Mutating a minibinder against a phage tail assembly chaperone

Our target is a phage tail assembly chaperone family protein, TAC, from Burkholderiales: MTMDLKELQAQGGFVDDKPVKESVTWTRGDGEKISFDVHVVRQPFGVVDEVLKTTDGRSQSARMISNCIRLGKEGKDRLTYEQAFVLDPTLAFSLIAAINRVNAKKSTPPTSSGVS

Our starting minibinder is: GPTLKELREKIRSMEPEEFLEFYPEAEQIIAKRAKFESLEDAQDAKYELQDLAADIYQKIQEQ

Modelled complex:
Amino acid sequence: MTMDLKELQAQGGFVDDKPVKESVTWTRGDGEKISFDVHVVRQPFGVVDEVLKTTDGRSQSARMISNCIRLGKEGKDRLTYEQAFVLDPTLAFSLIAAINRVNAKKSTPPTSSGVS
Amino acid sequence: GPTLKELREKIRSMEPEEFLEFYPEAEQIIAKRAKFESLEDAQDAKYELQDLAADIYQKIQEQ
């Protein structure tokens, strides 16, 4: 079989940017535990590569949150980099953990007619 | 600067609070290594760094 762009697409070679619902638990400064859902968007290689190579003084973790996390019941609220940068650190790393759990899960290749 | 292996070993010997203060420096070490070494190894190191930070903050929350 020749690997061309059609076959690459059929094999799931391109990132699926469909948001994935993921649970987060955060303990506020007053000790109250809050559990809520976020929607996580997987990022394409070019974005991941650029973030990984951040050497301009910006926070790689804040960039990751801004790129990947969607808030709200329908996943429509996106944090800006500046908003992500000023998050409570405990919350920020809980969000990072949610992103990493989603990225560790295998994406199903597109369900197109690759079987037939 | 330190290799990714040396970075991992240094982090393993840190107390939780020490690691959290070191986190921004660790990110920069990984970013610099990503320019010269395997991008896959740099990505793995970053995932481990973030996972450890998440674990530490989660344990603080459970206290």

Every structure and every effect on binding here comes from computer prediction, and none is measured.

1. We begin with the binder mutations Gln28Thr/Gln50Met, and the verdict is a predicted loss. In the starting design, Gln28 on helix 2 hydrogen-bonds to the backbone of target Thr54. Gln50 on helix 3 lies against target Met64 and Ile96 and hydrogen-bonds to Asn100. The variant cannot be placed reliably on the target, perhaps because threonine has less reach and methionine lacks glutamine's amide. The starting design remains our best so far, the incumbent.

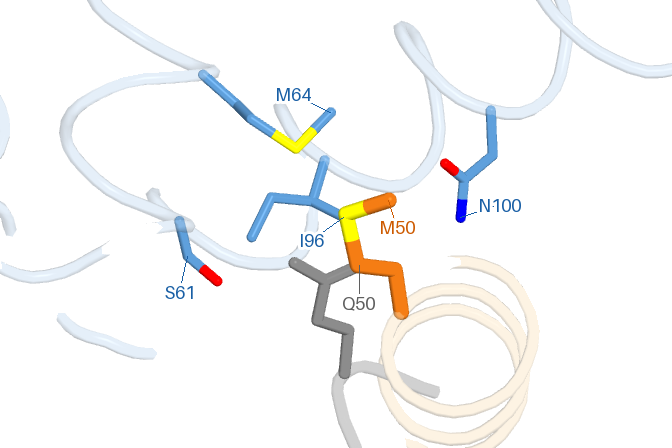
Gln50Met, with the old side chain gray, the new one orange, and target Ser61, Met64, Ile96 and Asn100 blue. Only one of the repeated predictions is pictured each time, with dashes for its possible hydrogen bonds; the description keeps to bonds found in a majority of the models.

2. Against the incumbent, Lys35His/Ala54Val is predicted to be far better. On helix 2, Lys35 only grazes target Thr55, whereas histidine rests against target Lys53 and hydrogen-bonds to its backbone. On helix 3, valine packs against target Phe93 and Ala97, which alanine hardly reaches, plausibly burying more nonpolar surface. Binder Ala31 and Ala42 also gain contact with target Thr54 and Leu52, respectively. We cannot divide the credit, and both mutations go into the new incumbent.

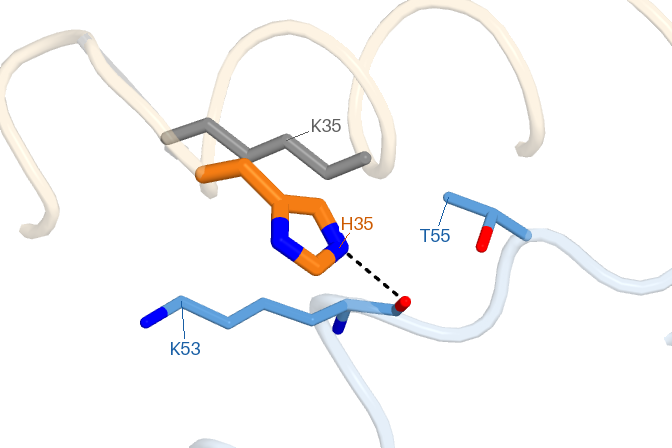
Lys35His, with target Lys53 and Thr55.

3. For Ala42Ile/Gln61Asn, the predicted change in binding is a large decrease. Both sit on helix 3. Isoleucine meets target Leu52, as alanine does, while the shorter Asn61 keeps target Thr27 but loses Thr90. Despite new contacts elsewhere, binder Ala31, Ala34 and His35 lose packing along target Leu52 to Thr54, so the bulkier isoleucine may be nudging helix 2 aside. We keep the incumbent.

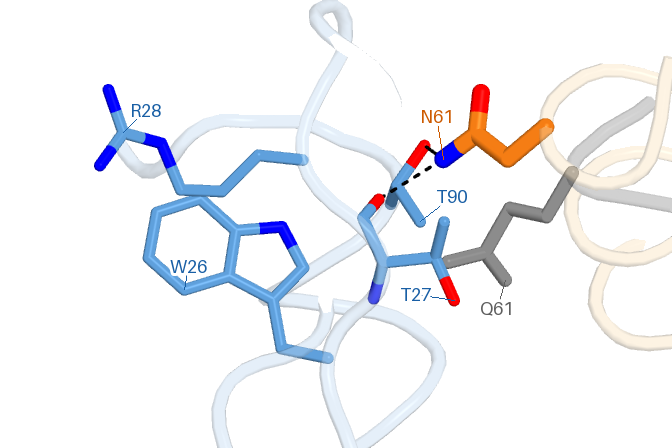
Gln61Asn, with target Trp26, Thr27, Arg28 and Thr90.

4. We try Tyr23Leu/Val54Met, and the verdict is a large predicted loss. Tyr23 on helix 2 hydrogen-bonds to target Ser61 and shares target Phe93 with binder Val54. Leucine has neither the ring nor the hydroxyl, and methionine is longer and more flexible than valine. Either could matter, but no dependable complex emerges to tell us, and we keep neither.

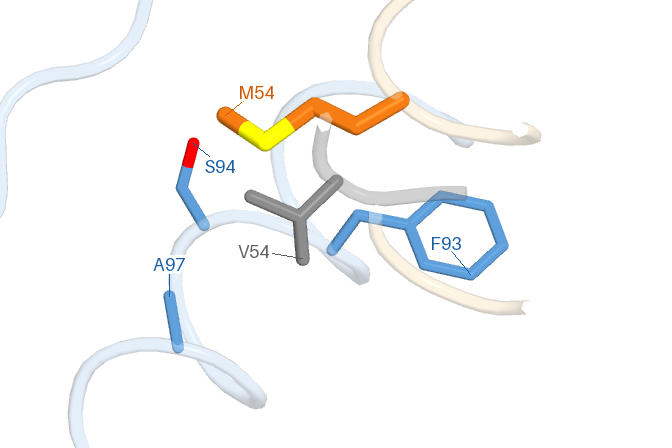
Val54Met, with target Phe93, Ser94 and Ala97.

5. Compared with the incumbent, Gln28Asn/Val54Leu is computed to be far worse. Asparagine, one carbon shorter, gives up the hydrogen bond to the backbone of target Thr54 and merely brushes Thr55. Leu54 retains target Phe93 but loses Ala97, and binder Gln50 comes off target Met64. Shape may therefore count for more than nonpolar bulk at position 54. The incumbent stays.

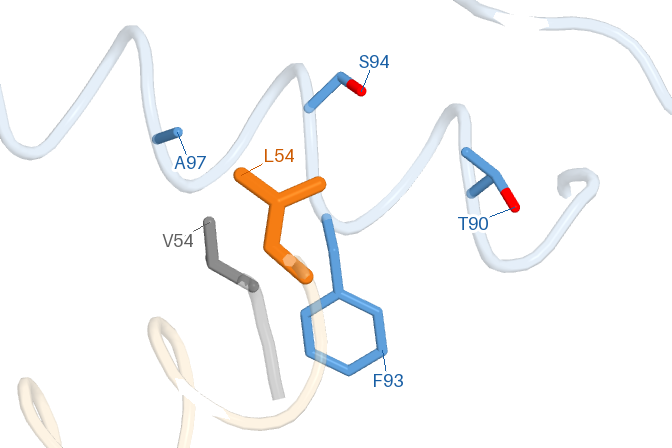
Val54Leu, with target Thr90, Phe93, Ser94 and Ala97.

6. With Ile30Thr/Lys32Glu, predicted binding decreases sharply. Both helix 2 positions are peripheral: position 30 trades a glancing contact with target Leu52 for one with Gln60, and position 32 skims target Thr55 before and after. Binder Tyr57 also loses target Thr90. These small shifts hardly explain the result, though the charge reversal or threonine's weaker taste for helices might contribute. We discard both.

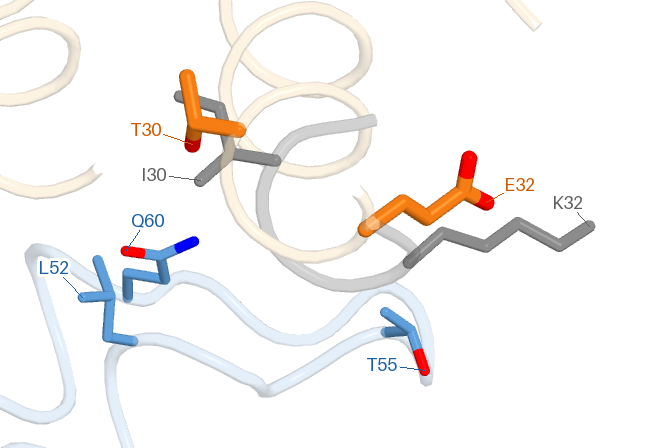
Ile30Thr/Lys32Glu, with target Leu52, Thr55 and Gln60.

7. Next is Glu27Gln/Gln43Met, and the verdict is a large modelled loss. Glu27 on helix 2 hydrogen-bonds to the backbone of target Gln60 and Ser61 and to that serine's side chain. Gln43 on helix 3 scarcely reaches target Val48 and Leu52. The variant's placement is uncertain, but a neutral amide may be a poor substitute for a carboxylate that accepts hydrogen bonds on both oxygens. Neither mutation goes forward.

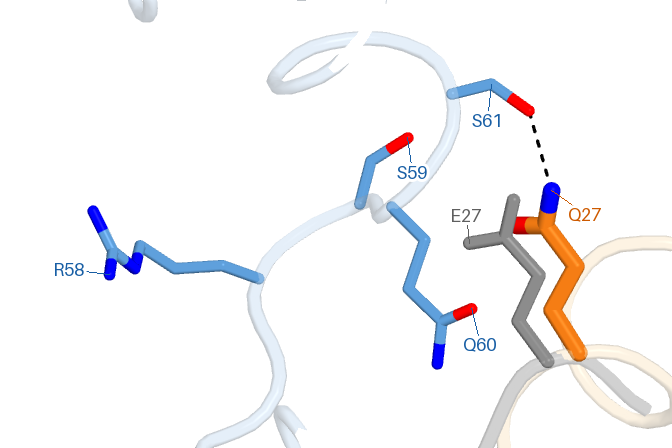
Glu27Gln, with target Arg58, Ser59, Gln60 and Ser61.

8. Set against the incumbent, Lys46Leu/Asp51Asn is predicted to be far better. On helix 3, Leu46 keeps lysine's contact with target Leu52 and adds Gln60. Asn51 lightly touches target Asn100, where aspartate has no lasting partner. Binder Glu27 and Gln50 gain hydrogen bonds to target Ser59 and Ser61, respectively, and binder Gln43 settles against target Leu52. In exchange, the binder gives up a bond from Glu27's own backbone and packing by Ala31 and Ala42. An uncharged leucine plausibly suits the nonpolar surface of target Leu52, although neither mutation is tested alone. This variant becomes the incumbent.

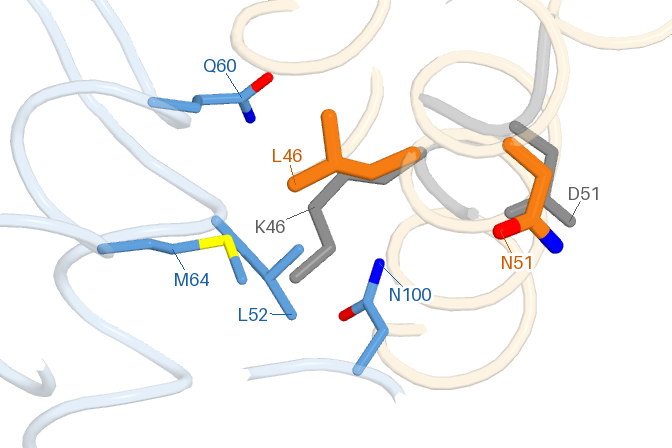
Lys46Leu/Asp51Asn, with target Leu52, Gln60, Met64 and Asn100.

9. For Pro2Met/Lys32Ile, the computed change in binding is a large decrease. Neither Pro2, in a loop at the binder's start, nor Lys32 on helix 2 consistently touches the target, and the variant finds no convincing position. The contacts offer no explanation, and the incumbent stands.

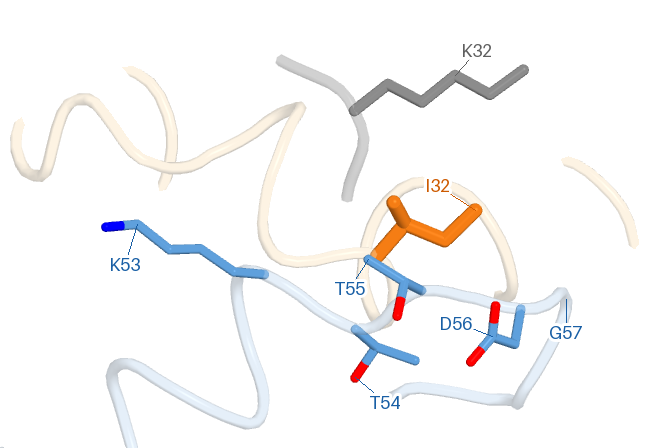
Lys32Ile laid onto the earlier design's pose, with target Lys53 through Gly57.

10. We assess Arg33Gly/Gln43Leu, and the predicted verdict is neutral. Position 33 on helix 2 has no regular target partner as either residue. At position 43 on helix 3, leucine lies against target Leu52 just as glutamine does. The similar contacts fit the similar outcome, and we retain the incumbent.

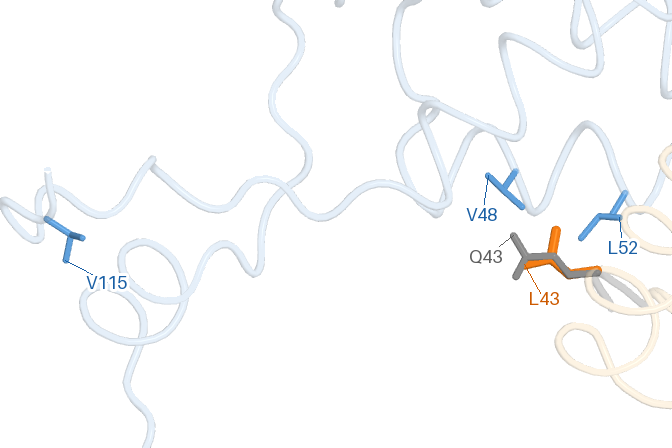
Gln43Leu, with target Val48, Leu52 and Val115.

11. Relative to the incumbent, Gln43Leu/Val54Ala is predicted to be worse. Leu43 now reaches target Val48 as well as Leu52, but Ala54 loses target Ala97 and only grazes Phe93. Binder Ala34 also leaves target Lys53. Since the previous variant tolerates Gln43Leu, the missing valine is the likelier cause. We adopt neither mutation.

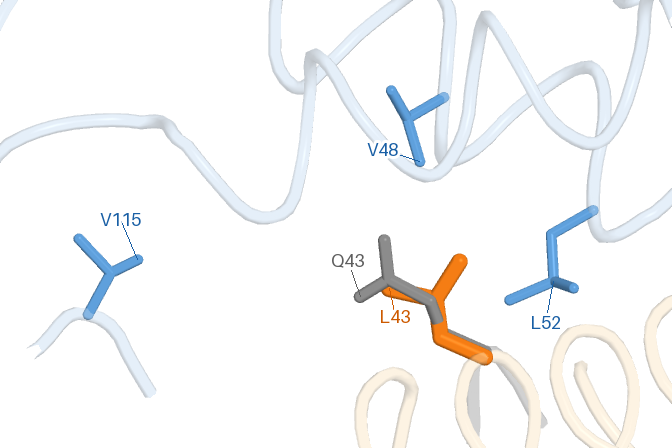
Gln43Leu in this variant, with target Val48, Leu52 and Val115.

12. With Ala53Ile/Tyr57Phe, expected binding decreases steeply. On helix 3, position 53 contacts target Phe93 before and after. Tyr57 spans target Pro89, Thr90 and Phe93, while phenylalanine, lacking the hydroxyl, loses Thr90. That seems little for so large a drop, so the branched isoleucine may also fit poorly in alanine's space. The incumbent is unchanged.

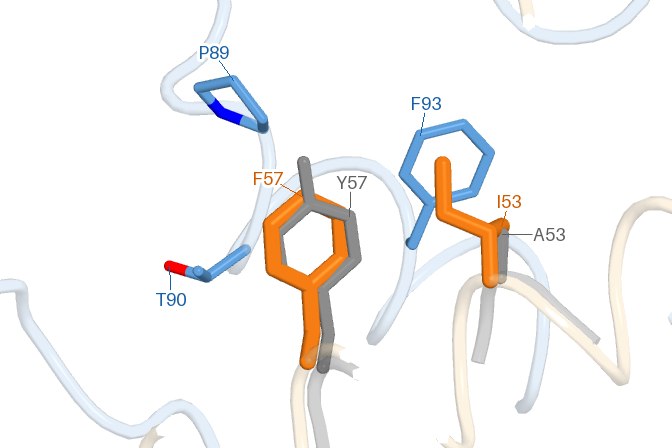
Ala53Ile/Tyr57Phe, with target Pro89, Thr90 and Phe93.

13. We turn to Ala31Gln/Ala34Glu, and the verdict is a large predicted loss. On helix 2, Ala31 skims target Leu52, Lys53, Thr54 and Gln60, and Ala34 sits against Leu52 and Lys53. Glutamate could in principle pair with that lysine, yet no trustworthy arrangement emerges. The helix may pass too close to the target for long polar side chains, and both alanines stay.

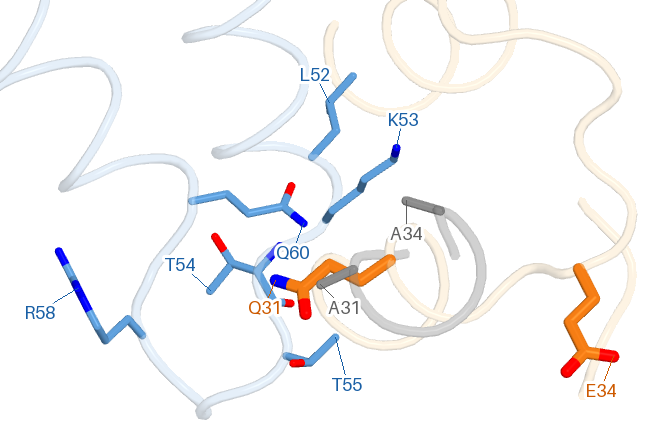
Ala31Gln/Ala34Glu, with target Leu52 through Thr55, Arg58 and Gln60.

14. Against the incumbent, Glu27Leu/Val54Phe is modelled as far worse. Leucine cannot supply Glu27's side-chain hydrogen bonds to target Ser59, Gln60 and Ser61, and phenylalanine may be too large for valine's place against target Phe93 and Ala97. Both ideas are inferences, because the variant's binding geometry is unresolved. We set it aside.

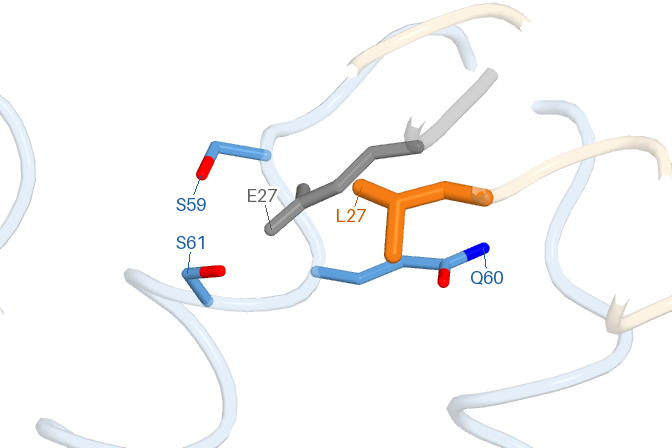
Glu27Leu, with target Ser59, Gln60 and Ser61.

15. For Gln50Arg/Tyr57Ser, the predicted change in binding is a large decrease. Gln50 hydrogen-bonds to target Ser61 and Asn100 while lying against Met64 and Ile96, a partly nonpolar site that may not accept a longer, charged arginine. Serine removes the ring that covers target Pro89, Thr90 and Phe93. The variant has no reliable docking position, and the incumbent holds.

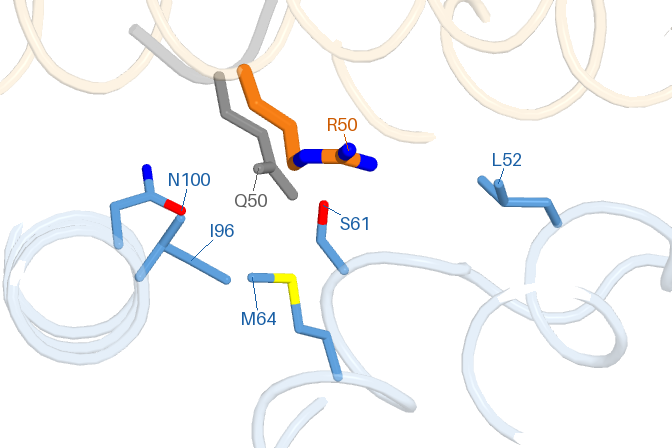
Gln50Arg, with target Leu52, Ser61, Met64, Ile96 and Asn100.

16. We evaluate Ala31Val/Leu39Trp, and the verdict is a large computed loss. Valine turns alanine's faint contacts into packing along target Leu52 to Thr55 and Gln60. On helix 3, tryptophan keeps leucine's contacts with target Phe45 and Leu52, adds Val48, and swaps packing against Asp49 for a hydrogen bond. However, binder Glu27 loses its bond to target Ser59, and binder Ala34 and Leu46 lose target Lys53 and Leu52, respectively. The added bulk appears to gain contacts at its neighbours' expense, and we keep the incumbent.

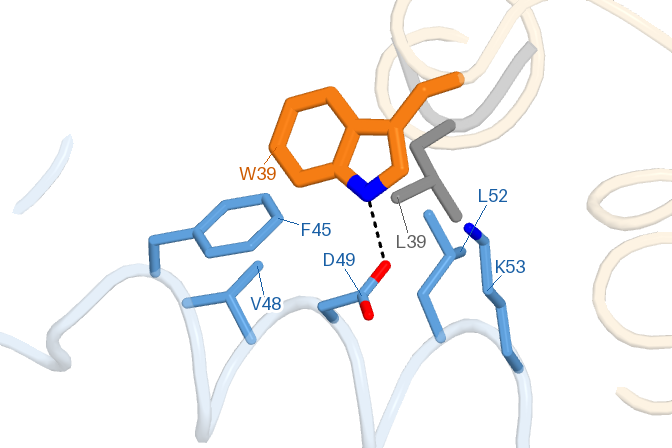
Leu39Trp, with target Phe45, Val48, Asp49, Leu52 and Lys53.

The best design overall is variant 8, carrying Lys35His/Lys46Leu/Asp51Asn/Ala54Val. Its interface is modelled with confidence, and it is predicted to bind far better than the start.

Its sequence is: GPTLKELREKIRSMEPEEFLEFYPEAEQIIAKRAHFESLEDAQDALYELQNLAVDIYQKIQEQ

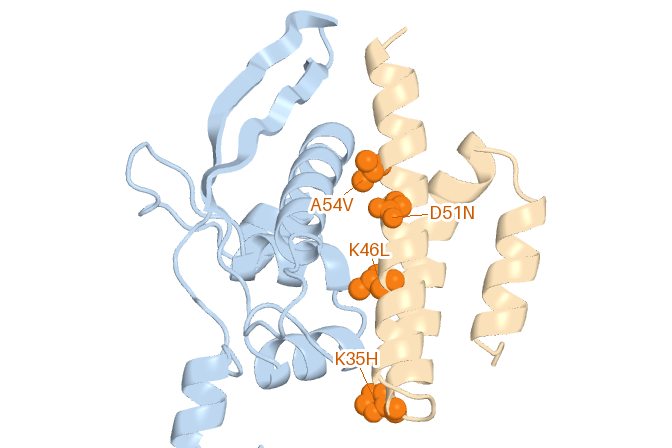
The final complex, with the target pale blue, the binder pale orange, and side chains that differ from the start as orange spheres.

So what does this target want? Our mutations all come in pairs, so preferences at single positions are inferred. On binder helix 2, the predictions favor hydrogen bonds: a carboxylate at 27 for target Ser59 to Ser61, tyrosine at 23 reaching Ser61 beside Phe93, and glutamine at 28 and histidine at 35 for the target's backbone. Positions 31 and 34 do best as small alanines.

On helix 3, they favor leucines at 39 and 46 around target Leu52, where position 43 appears to accept glutamine or leucine. Binder Gln50 combines packing with hydrogen bonding, next to a neutral Asn51. Target Phe93 is best met by alanine at 53, compact valine at 54 and aromatic tyrosine at 57, while binder Gln61 has the length to span target Thr27 and Thr90.

The predictions disfavor removing Glu27's charge, shortening the glutamines at 28 and 61, making Val54 larger or smaller, and adding bulk at 31, 34, 39, 42 or 53. They also suggest caution at peripheral binder residues such as Ile30 and Lys32, since mutations away from the main contacts can still carry a large predicted cost.